Interviewer: The target is an archaeal uridylate kinase, with this sequence: MITVLSVGGSLINKENGIDTEFLKGIAKILKADDRQFGIVTGGGWTARQTANSVRAKGGSEFEADEEAIKETWKNAKLLVDALRAAKINVYPKVAKDFTEAGNAAKPGKYKIVVMGGTIPGITTDTDSVLLAEKLGAKRLINISNVDAIYDSNPKTNPNARKFDRMTYDELIALANSSDKRTAGTNFVFDMLACKLAARSKIELFFIGGQEANVLNEIKNAIEGTRIKGTVVGEANYNQTPEASS

The starting design is a 65-residue minibinder: MSSVEKERRKIIRKMIDGLNDLAAPLSEIPLLYRGDGDFEDDVEKAEEIKDVIDASIERLYEMLE

The two are predicted to dock like this:
């Protein structure tokens, strides 16, 4: 059984350097677990700086994405390095496409395969759902700077309510409305990623990448136990509250 | 599977494990320097050595197919 992780690049490569403690912590959790994993890393700070530099020079959004994708590959390589340093049986390259990843993840080969972004125009969140589909994973764990899904922006609304659980339809409705909000909604998944997760019934775990408890939250999500963030899945869960009080 | 084939596969997997054990310290080098430009040459050399090790591991996996 394979589980996929979508790891925000800002968790790996911060403005002040590489977060090696996070990388070692992830490696420790994955080494102790006997599952196979697929992992997609995002670009984070360095990808944003690179994309902005391309735009400042008159480059297209496609060209900005091309350069930002290379930053995701650097973050993916750092994660491969950390997994190799922990003596995990990881595919030693950043897989460049889903065929390569699928071949590396065949039974009896590598325990872990790591990717960055693939194609300009799609997010690494979309790449992670596509990887989950390719590998037949039923669970995707998203670790980003957003700790859960809320009904409004919690930074501007102190009464914003966290969703503990959502259906796919609720997630898609929220994603569809997010650009029309005046408060600048901090939504974690783009519409394409939401729809792909729904079509393949991939259970989504949304975890904040904040500090000391993130590694415990990742472990809980891998095991399918309670997390502080949001779980998205089929409507036949014990009727998820719209927002807990 | 014959006892010879079981022993052959065990030897090949032991070699794969040994090569991965040798590669592990080389994978620490880029993490230790946190992207310091002063050690870029060491990172490049570690990658070149790991490429040779990784190619050997792939050939060993081919022997298991």
């Amino acid at each position: 059984m394979i589980t996929v992780l979508s790891v925000g690049g800002s968790l790996i490569n911060k403005e002040n350097g590489i977060d090696t403690e996070f990388l070692k912590g992830i490696a420790k959790i994955l080494k102790a677990d006997d599952r196979q994993f697929g992992i997609v890393t995002g670009g984070g700070w360095t990808a944003r700086q690179t994309a902005n530099s391309v735009r400042a020079k008159g480059g297209s959004e496609f060209e900005a994405d091309e350069e930002a994708i290379k930053e995701t590959w650097k973050n993916a390589k750092l994660l491969v390095d950390a997994l190799r340093a922990a003596k995990i049986n990881v595919y030693p390259k950043v897989a460049k496409d889903f065929t390569e990843a699928g071949n590396a993840a065949k039974p009896g080969k590598y325990k872990i395969v790591v990717m960055g972004g693939t194609i300009p125009g799609i997010t690494t969140d979309t790449d992670s759902v596509l990887l989950a589909e390719k590998l037949g994973a039923k669970r995707l764990i998203n670790i980003s700077n957003v700790d859960a899904i809320y009904d409004s922006n919690p930074k501007t609304n102190p009464n914003a309510r966290k969703f503990d659980r959502m259906t796919y339809d609720e997630l898609i409705a929220l994603a569809n409305s997010s650009d029309k909000r005046t408060a600048g909604t901090n939504f974690v998944f783009d519409m394409l990623a939401c729809k792909l997760a729904a079509r393949s019934k991939i259970e989504l775990f949304f975890i904040g990448g904040q500090e000391a408890n993130v590694l415990n939250e990742i472990k809980n999500a891998i095991e399918g136990t309670r997390i502080k963030g949001t779980v998205v899945g089929e409507a036949n869960y014990n009727q998820t509250p719209e927002a807990s009080s | 599977m014959s006892s010879v084939e079981k022993e052959r596969r065990k030897i090949i997997r032991k070699m794969i494990d040994g090569l991965n054990d040798l590669a592990a310290p080389l994978s620490e080098i880029p993490l230790l320097y946190r992207g310091d430009g002063d050690f870029e040459d060491d990172v490049e050399k570690a990658e070149e050595i790991k490429d040779v090790i990784d190619a050997s591991i792939e050939r060993l996996y081919e022997m298991l197919e």

Where does it sit?

Designer: Two binder helices lie across a helical stretch of the target bearing Lys77, Asp81, Ala82, Arg84 and Ala85, and reach its loop residues Lys87, Asn89, Pro92 and Tyr110. Nothing here is measured: the structures are predicted, and each outcome is a computed judgment of the interface.

Interviewer: The first step is Asp21Tyr, in the binder's first helix. What happens?

Designer: Computed binding goes down. Asp21 only grazes target Lys87, and the tyrosine variant cannot be placed reliably, so the contacts leave the loss unexplained.

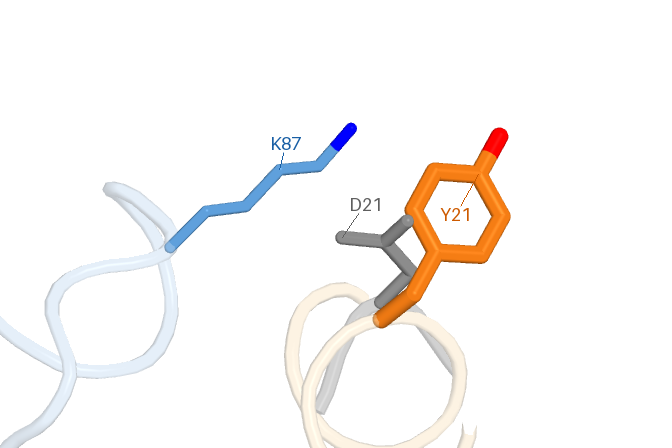
Asp21Tyr beside target Lys87, with the old side chain gray, the new one orange and the target blue. Dashes in these pictures mark polar contacts in a single prediction; only those that persist from model to model count as bonds in the text.

Interviewer: What about Leu31Ala with Glu58Thr, one in each helix?

Designer: The pair comes out far behind in the prediction. Leu31 rests against target Asp81 and Ala82, while Glu58 hydrogen-bonds to target Tyr110. With both shortened, the binder has no dependable placement, and either mutation could be responsible.

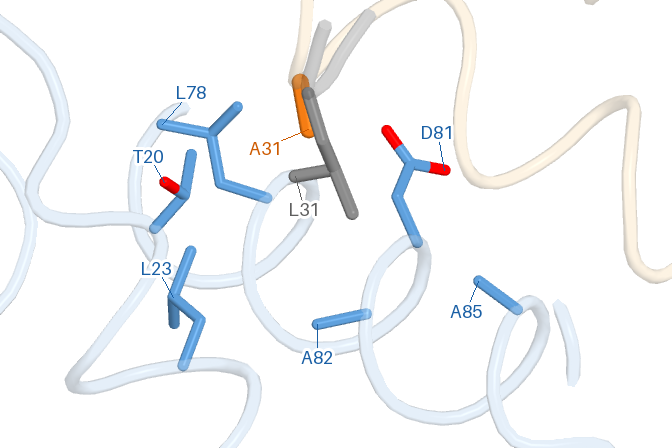
Leu31Ala, overlaid on the earlier pose, near target Asp81 and Ala82.

Interviewer: And Glu58Leu alone?

Designer: It falls behind in the prediction, with an uncertain pose. Leucine cannot hydrogen-bond to target Tyr110, so losing that bond is a plausible cause.

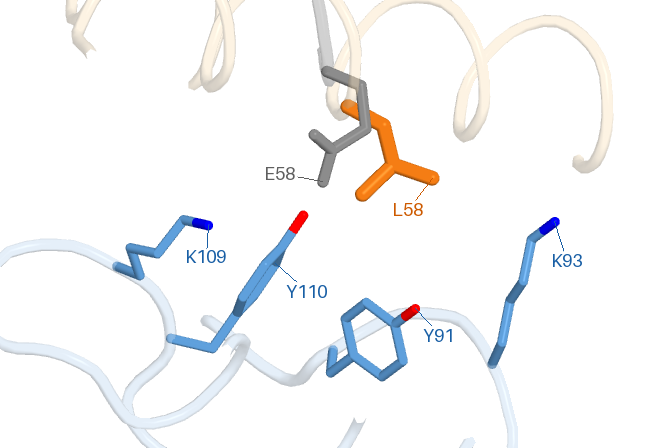
Glu58Leu with target Lys109 and Tyr110.

Interviewer: How does Leu31Met fare?

Designer: Computed binding drops, and the placement becomes doubtful. Methionine is also hydrophobic, so leucine's branched shape may be what suits the surface at target Asp81 and Ala82.

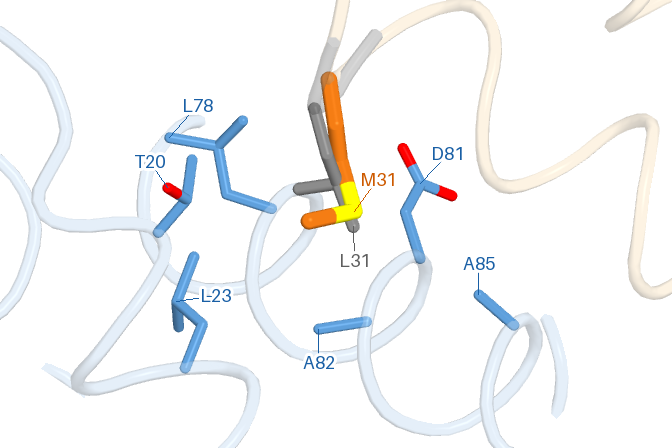
Leu31Met among target Leu78, Asp81 and Ala82.

Interviewer: Next come Asp17Glu and Asn20Val in the first helix, with Asp51Glu in the second.

Designer: Together they come out ahead in the prediction, and all three enter the incumbent, the best design so far. Asn20 merely brushes target Arg84 and Asn89, whereas Val20 nestles against target Lys87 and Asn89. Binder positions 17 and 51 make no lasting contact before or after. Valine's packing may help, but no variant isolates it.

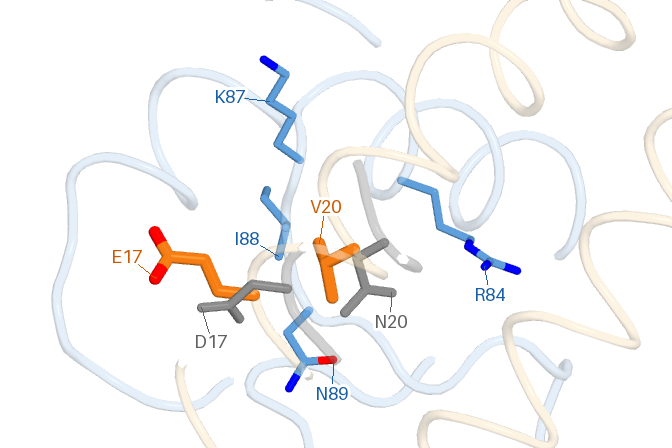
Asn20Val and Asp17Glu with target Arg84, Lys87 and Asn89.

Interviewer: What does Glu47Ser do, in the second helix?

Designer: It lowers computed binding. Glu47 forms a salt bridge with target Lys77, though it also lies near the negative target Asp81. Serine engages neither, and binder Glu58 loses its packing against target Tyr110. The bridge seems to be worth the nearby repulsion.

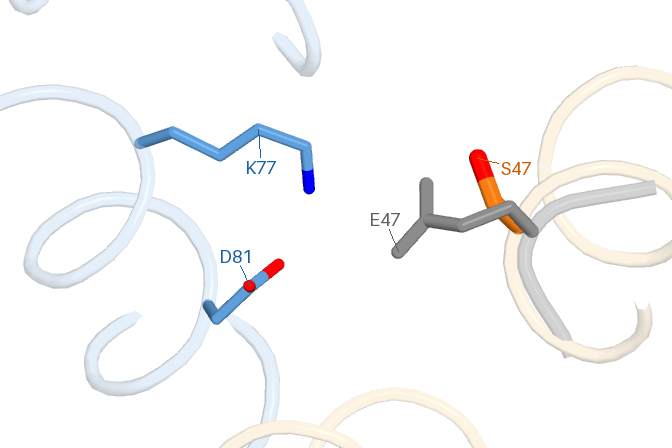
Glu47Ser with target Lys77 and Asp81.

Interviewer: Suppose Asp21Tyr, Ala23Leu and Tyr61Arg come together.

Designer: Computed binding falls sharply, and no trustworthy pose emerges. In the incumbent, Asp21 and Ala23 only skim target Lys87 and Arg84, respectively. Tyr61, in the second helix, hydrogen-bonds to target Asn89 and the Lys109 backbone, and lies against target Lys109 and Tyr110. Losing that ring could be costly, but the three effects cannot be separated.

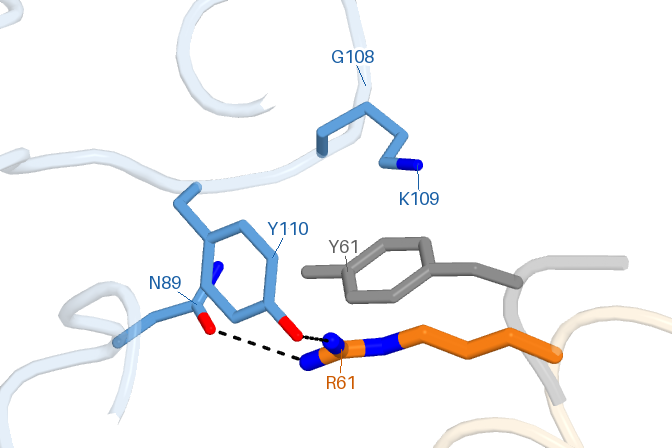
Tyr61Arg with target Asn89, Lys109 and Tyr110.

Interviewer: And Ala24Met, Ser27Tyr and Pro30Ile, along the first helix?

Designer: They land far behind in the prediction. The original small residues fit against the target: Ala24 on Ala85 and Lys87, Ser27 on Asp81, Arg84 and Ala85, and Pro30 on Asp81. The variant has no reliable placement. Crowding is a reasonable guess, without pointing to any single mutation.

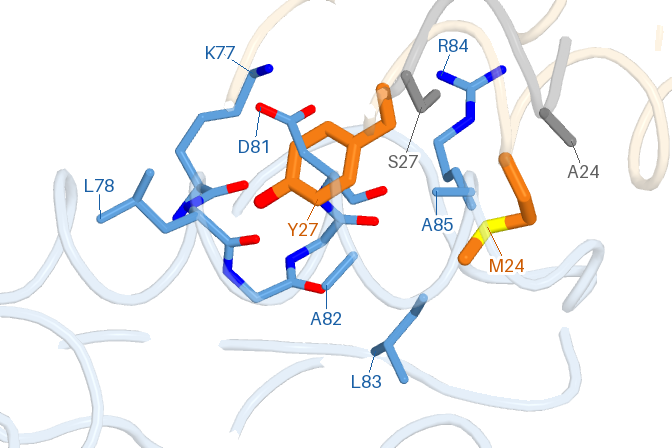
Ser27Tyr and Ala24Met, overlaid on the earlier pose, near target Asp81, Arg84 and Ala85.

Interviewer: What about Leu32Tyr with Lys45Met?

Designer: Computed binding goes up, and the incumbent takes both. Leu32, in the first helix, has no persistent target contact, but Tyr32 reaches target Lys24 with a hydrogen bond. Position 45, in the second helix, stays out of contact either way. The new bond is a likely contributor, though the mutations are only seen together.

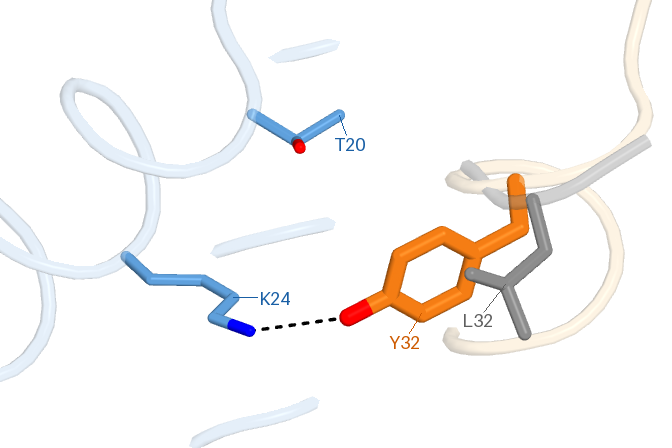
Leu32Tyr with target Thr20 and Lys24.

Interviewer: How does Leu31Lys turn out?

Designer: Far behind in the prediction, with no convincing pose. Lysine might seem a partner for target Asp81, but leucine's nonpolar fit against that residue and target Ala82 apparently matters more.

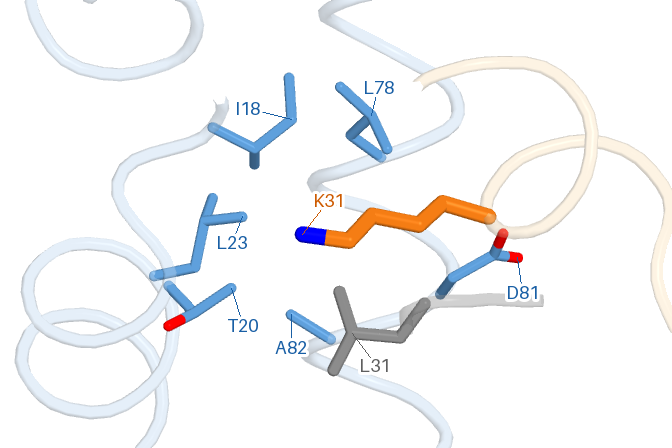
Leu31Lys among target Leu23, Leu78, Asp81 and Ala82.

Interviewer: And Ala23Ser, in the first helix?

Designer: Computed binding drops steeply. Alanine hardly reaches target Arg84, while serine hydrogen-bonds to it, and binder Pro30 loses its contact with target Asp81. Those changes do not readily explain so large a loss. An added hydrogen bond is no guarantee of improvement.

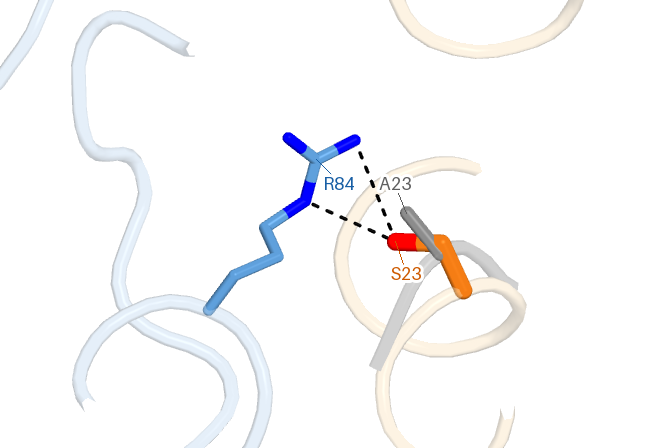
Ala23Ser beside target Arg84.

Interviewer: In the second helix, what does Lys50Leu do?

Designer: It comes out ahead in the prediction and joins the incumbent. Lys50 forms a salt bridge with target Asp81, but sits close to the positive target Lys77 and Arg84. Leucine instead leans on Arg84. Binder Leu31 also gains contact with target Thr20, while binder Ser27 loses touch with target Asp81. Relief from repulsion probably outweighs the lost bridge.

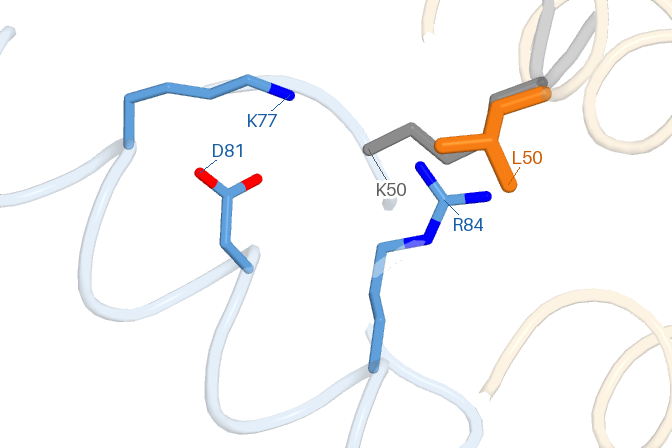
Lys50Leu with target Lys77, Asp81 and Arg84.

Interviewer: Then Asp54Glu with Tyr61Glu, on the same helix?

Designer: Computed binding goes down a long way, and the pose is unresolved. Asp54 forms a salt bridge with target Arg84 and touches target Pro92, a geometry that the longer glutamate may disturb. At binder position 61, glutamate removes the ring lying against target Lys109 and Tyr110. Either change, or both, could account for it.

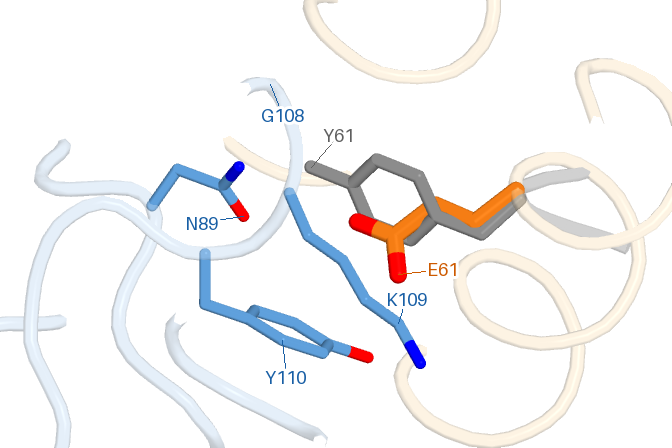
Tyr61Glu, overlaid on the earlier pose, near target Asn89, Lys109 and Tyr110.

Interviewer: What about Arg13Asn, early in the first helix?

Designer: The prediction is about level, so the incumbent keeps arginine. Arg13 hydrogen-bonds to the backbone of target Gly108, while the shorter asparagine makes no stable contact. That bond appears to contribute little.

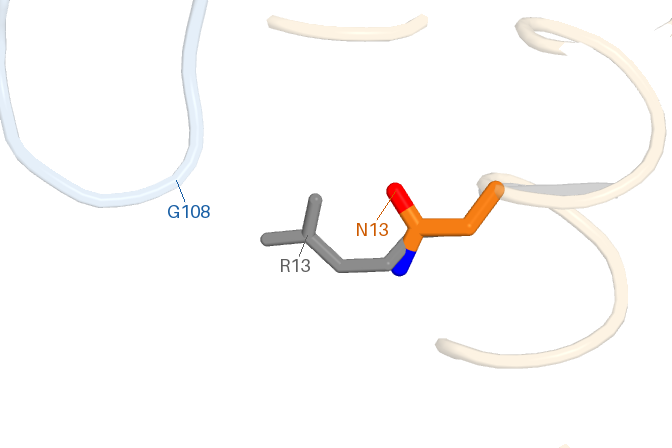
Arg13Asn near target Gly108.

Interviewer: And Ala24Asp?

Designer: It trails far behind in the prediction and cannot be positioned with confidence. Alanine's methyl group tucks against target Ala85 and Lys87. A larger, charged group probably fits poorly there, even with a lysine nearby.

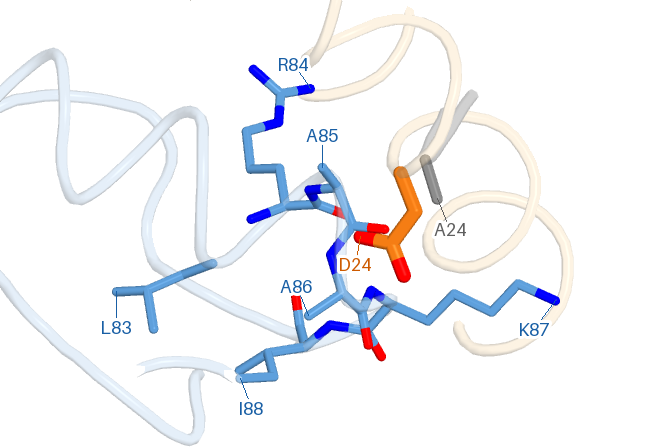
Ala24Asp, overlaid on the earlier pose, near target Ala85 and Lys87.

Interviewer: What happens with Leu31Tyr?

Designer: Computed binding falls heavily. Tyrosine keeps leucine's contacts with target Thr20, Asp81 and Ala82 and adds a hydrogen bond to the Thr20 backbone, so the contacts do not explain the loss. Alongside the other replacements here, it suggests a preference for leucine's particular size and shape.

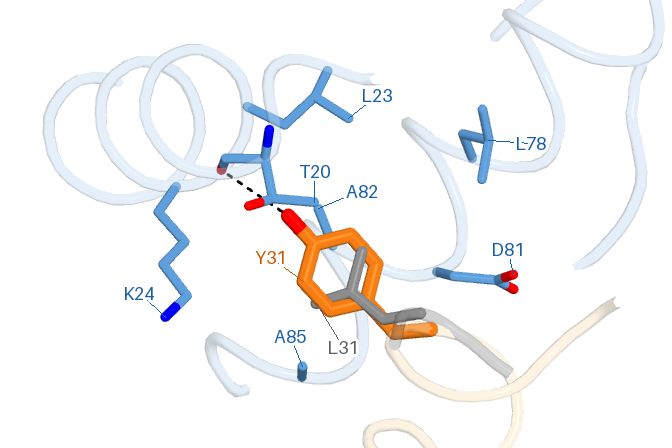
Leu31Tyr among target Thr20, Asp81 and Ala82.

Interviewer: And next door, Pro30Leu?

Designer: It moves ahead in the prediction and is kept. Both residues rest on target Asp81. Binder Ser27 regains its contact with Asp81 and binder Glu47 no longer sits near that like charge, although binder Leu50 loses its contact with target Arg84. Replacing rigid proline may let the helix settle more comfortably.

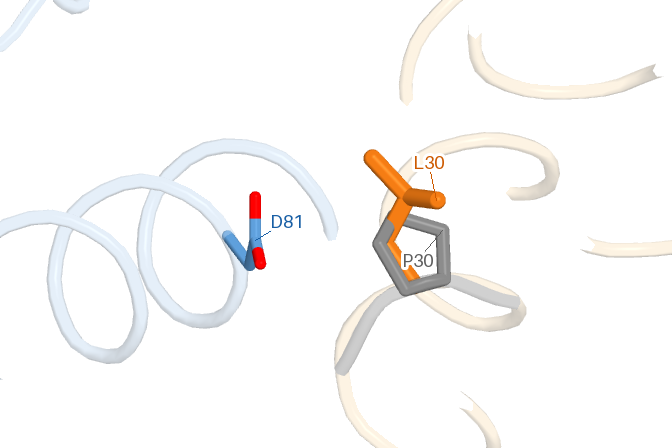
Pro30Leu beside target Asp81.

Interviewer: Which design is best overall?

Designer: That incumbent, which comes out far ahead of the start in the prediction and has a confidently modelled interface. It carries Asp17Glu, Asn20Val, Pro30Leu, Leu32Tyr, Lys45Met, Lys50Leu and Asp51Glu.

Its sequence is: MSSVEKERRKIIRKMIEGLVDLAAPLSEILLYYRGDGDFEDDVEMAEEILEVIDASIERLYEMLE

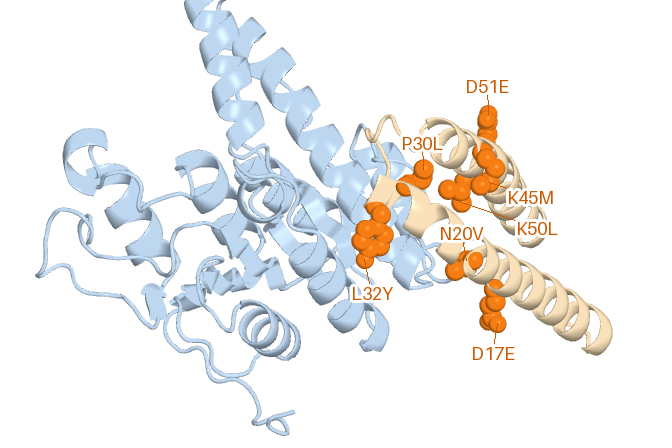
The final complex, with the target pale blue, the binder pale orange and the side chains that differ from the start as orange spheres.

Interviewer: So what does this target want from a binder?

Designer: On the binder's first helix, the predictions favor small residues close to the target, namely Ala23, Ala24 and probably Ser27, followed by leucines at 30 and 31 over target Asp81. Val20 adds nonpolar packing and Tyr32 a hydrogen bond, though both are supported only by combined mutations. Loop residue Arg34 pairs with target Asp81, but its importance is untested.

On the second helix, they favor glutamate at 47, glutamate at 58 facing target Lys109 and Tyr110, and leucine over lysine at 50. The modelled interface also rests on Asp54 bridging to target Arg84, and on Ile57 and aromatic Tyr61 against target Tyr110, although none of those is changed alone.

The predictions argue against replacing binder Leu31, putting tyrosine at 21, serine at 23 or aspartate at 24, enlarging 24, 27 and 30 all at once, or keeping a positive charge at 50 beside target Lys77 and Arg84.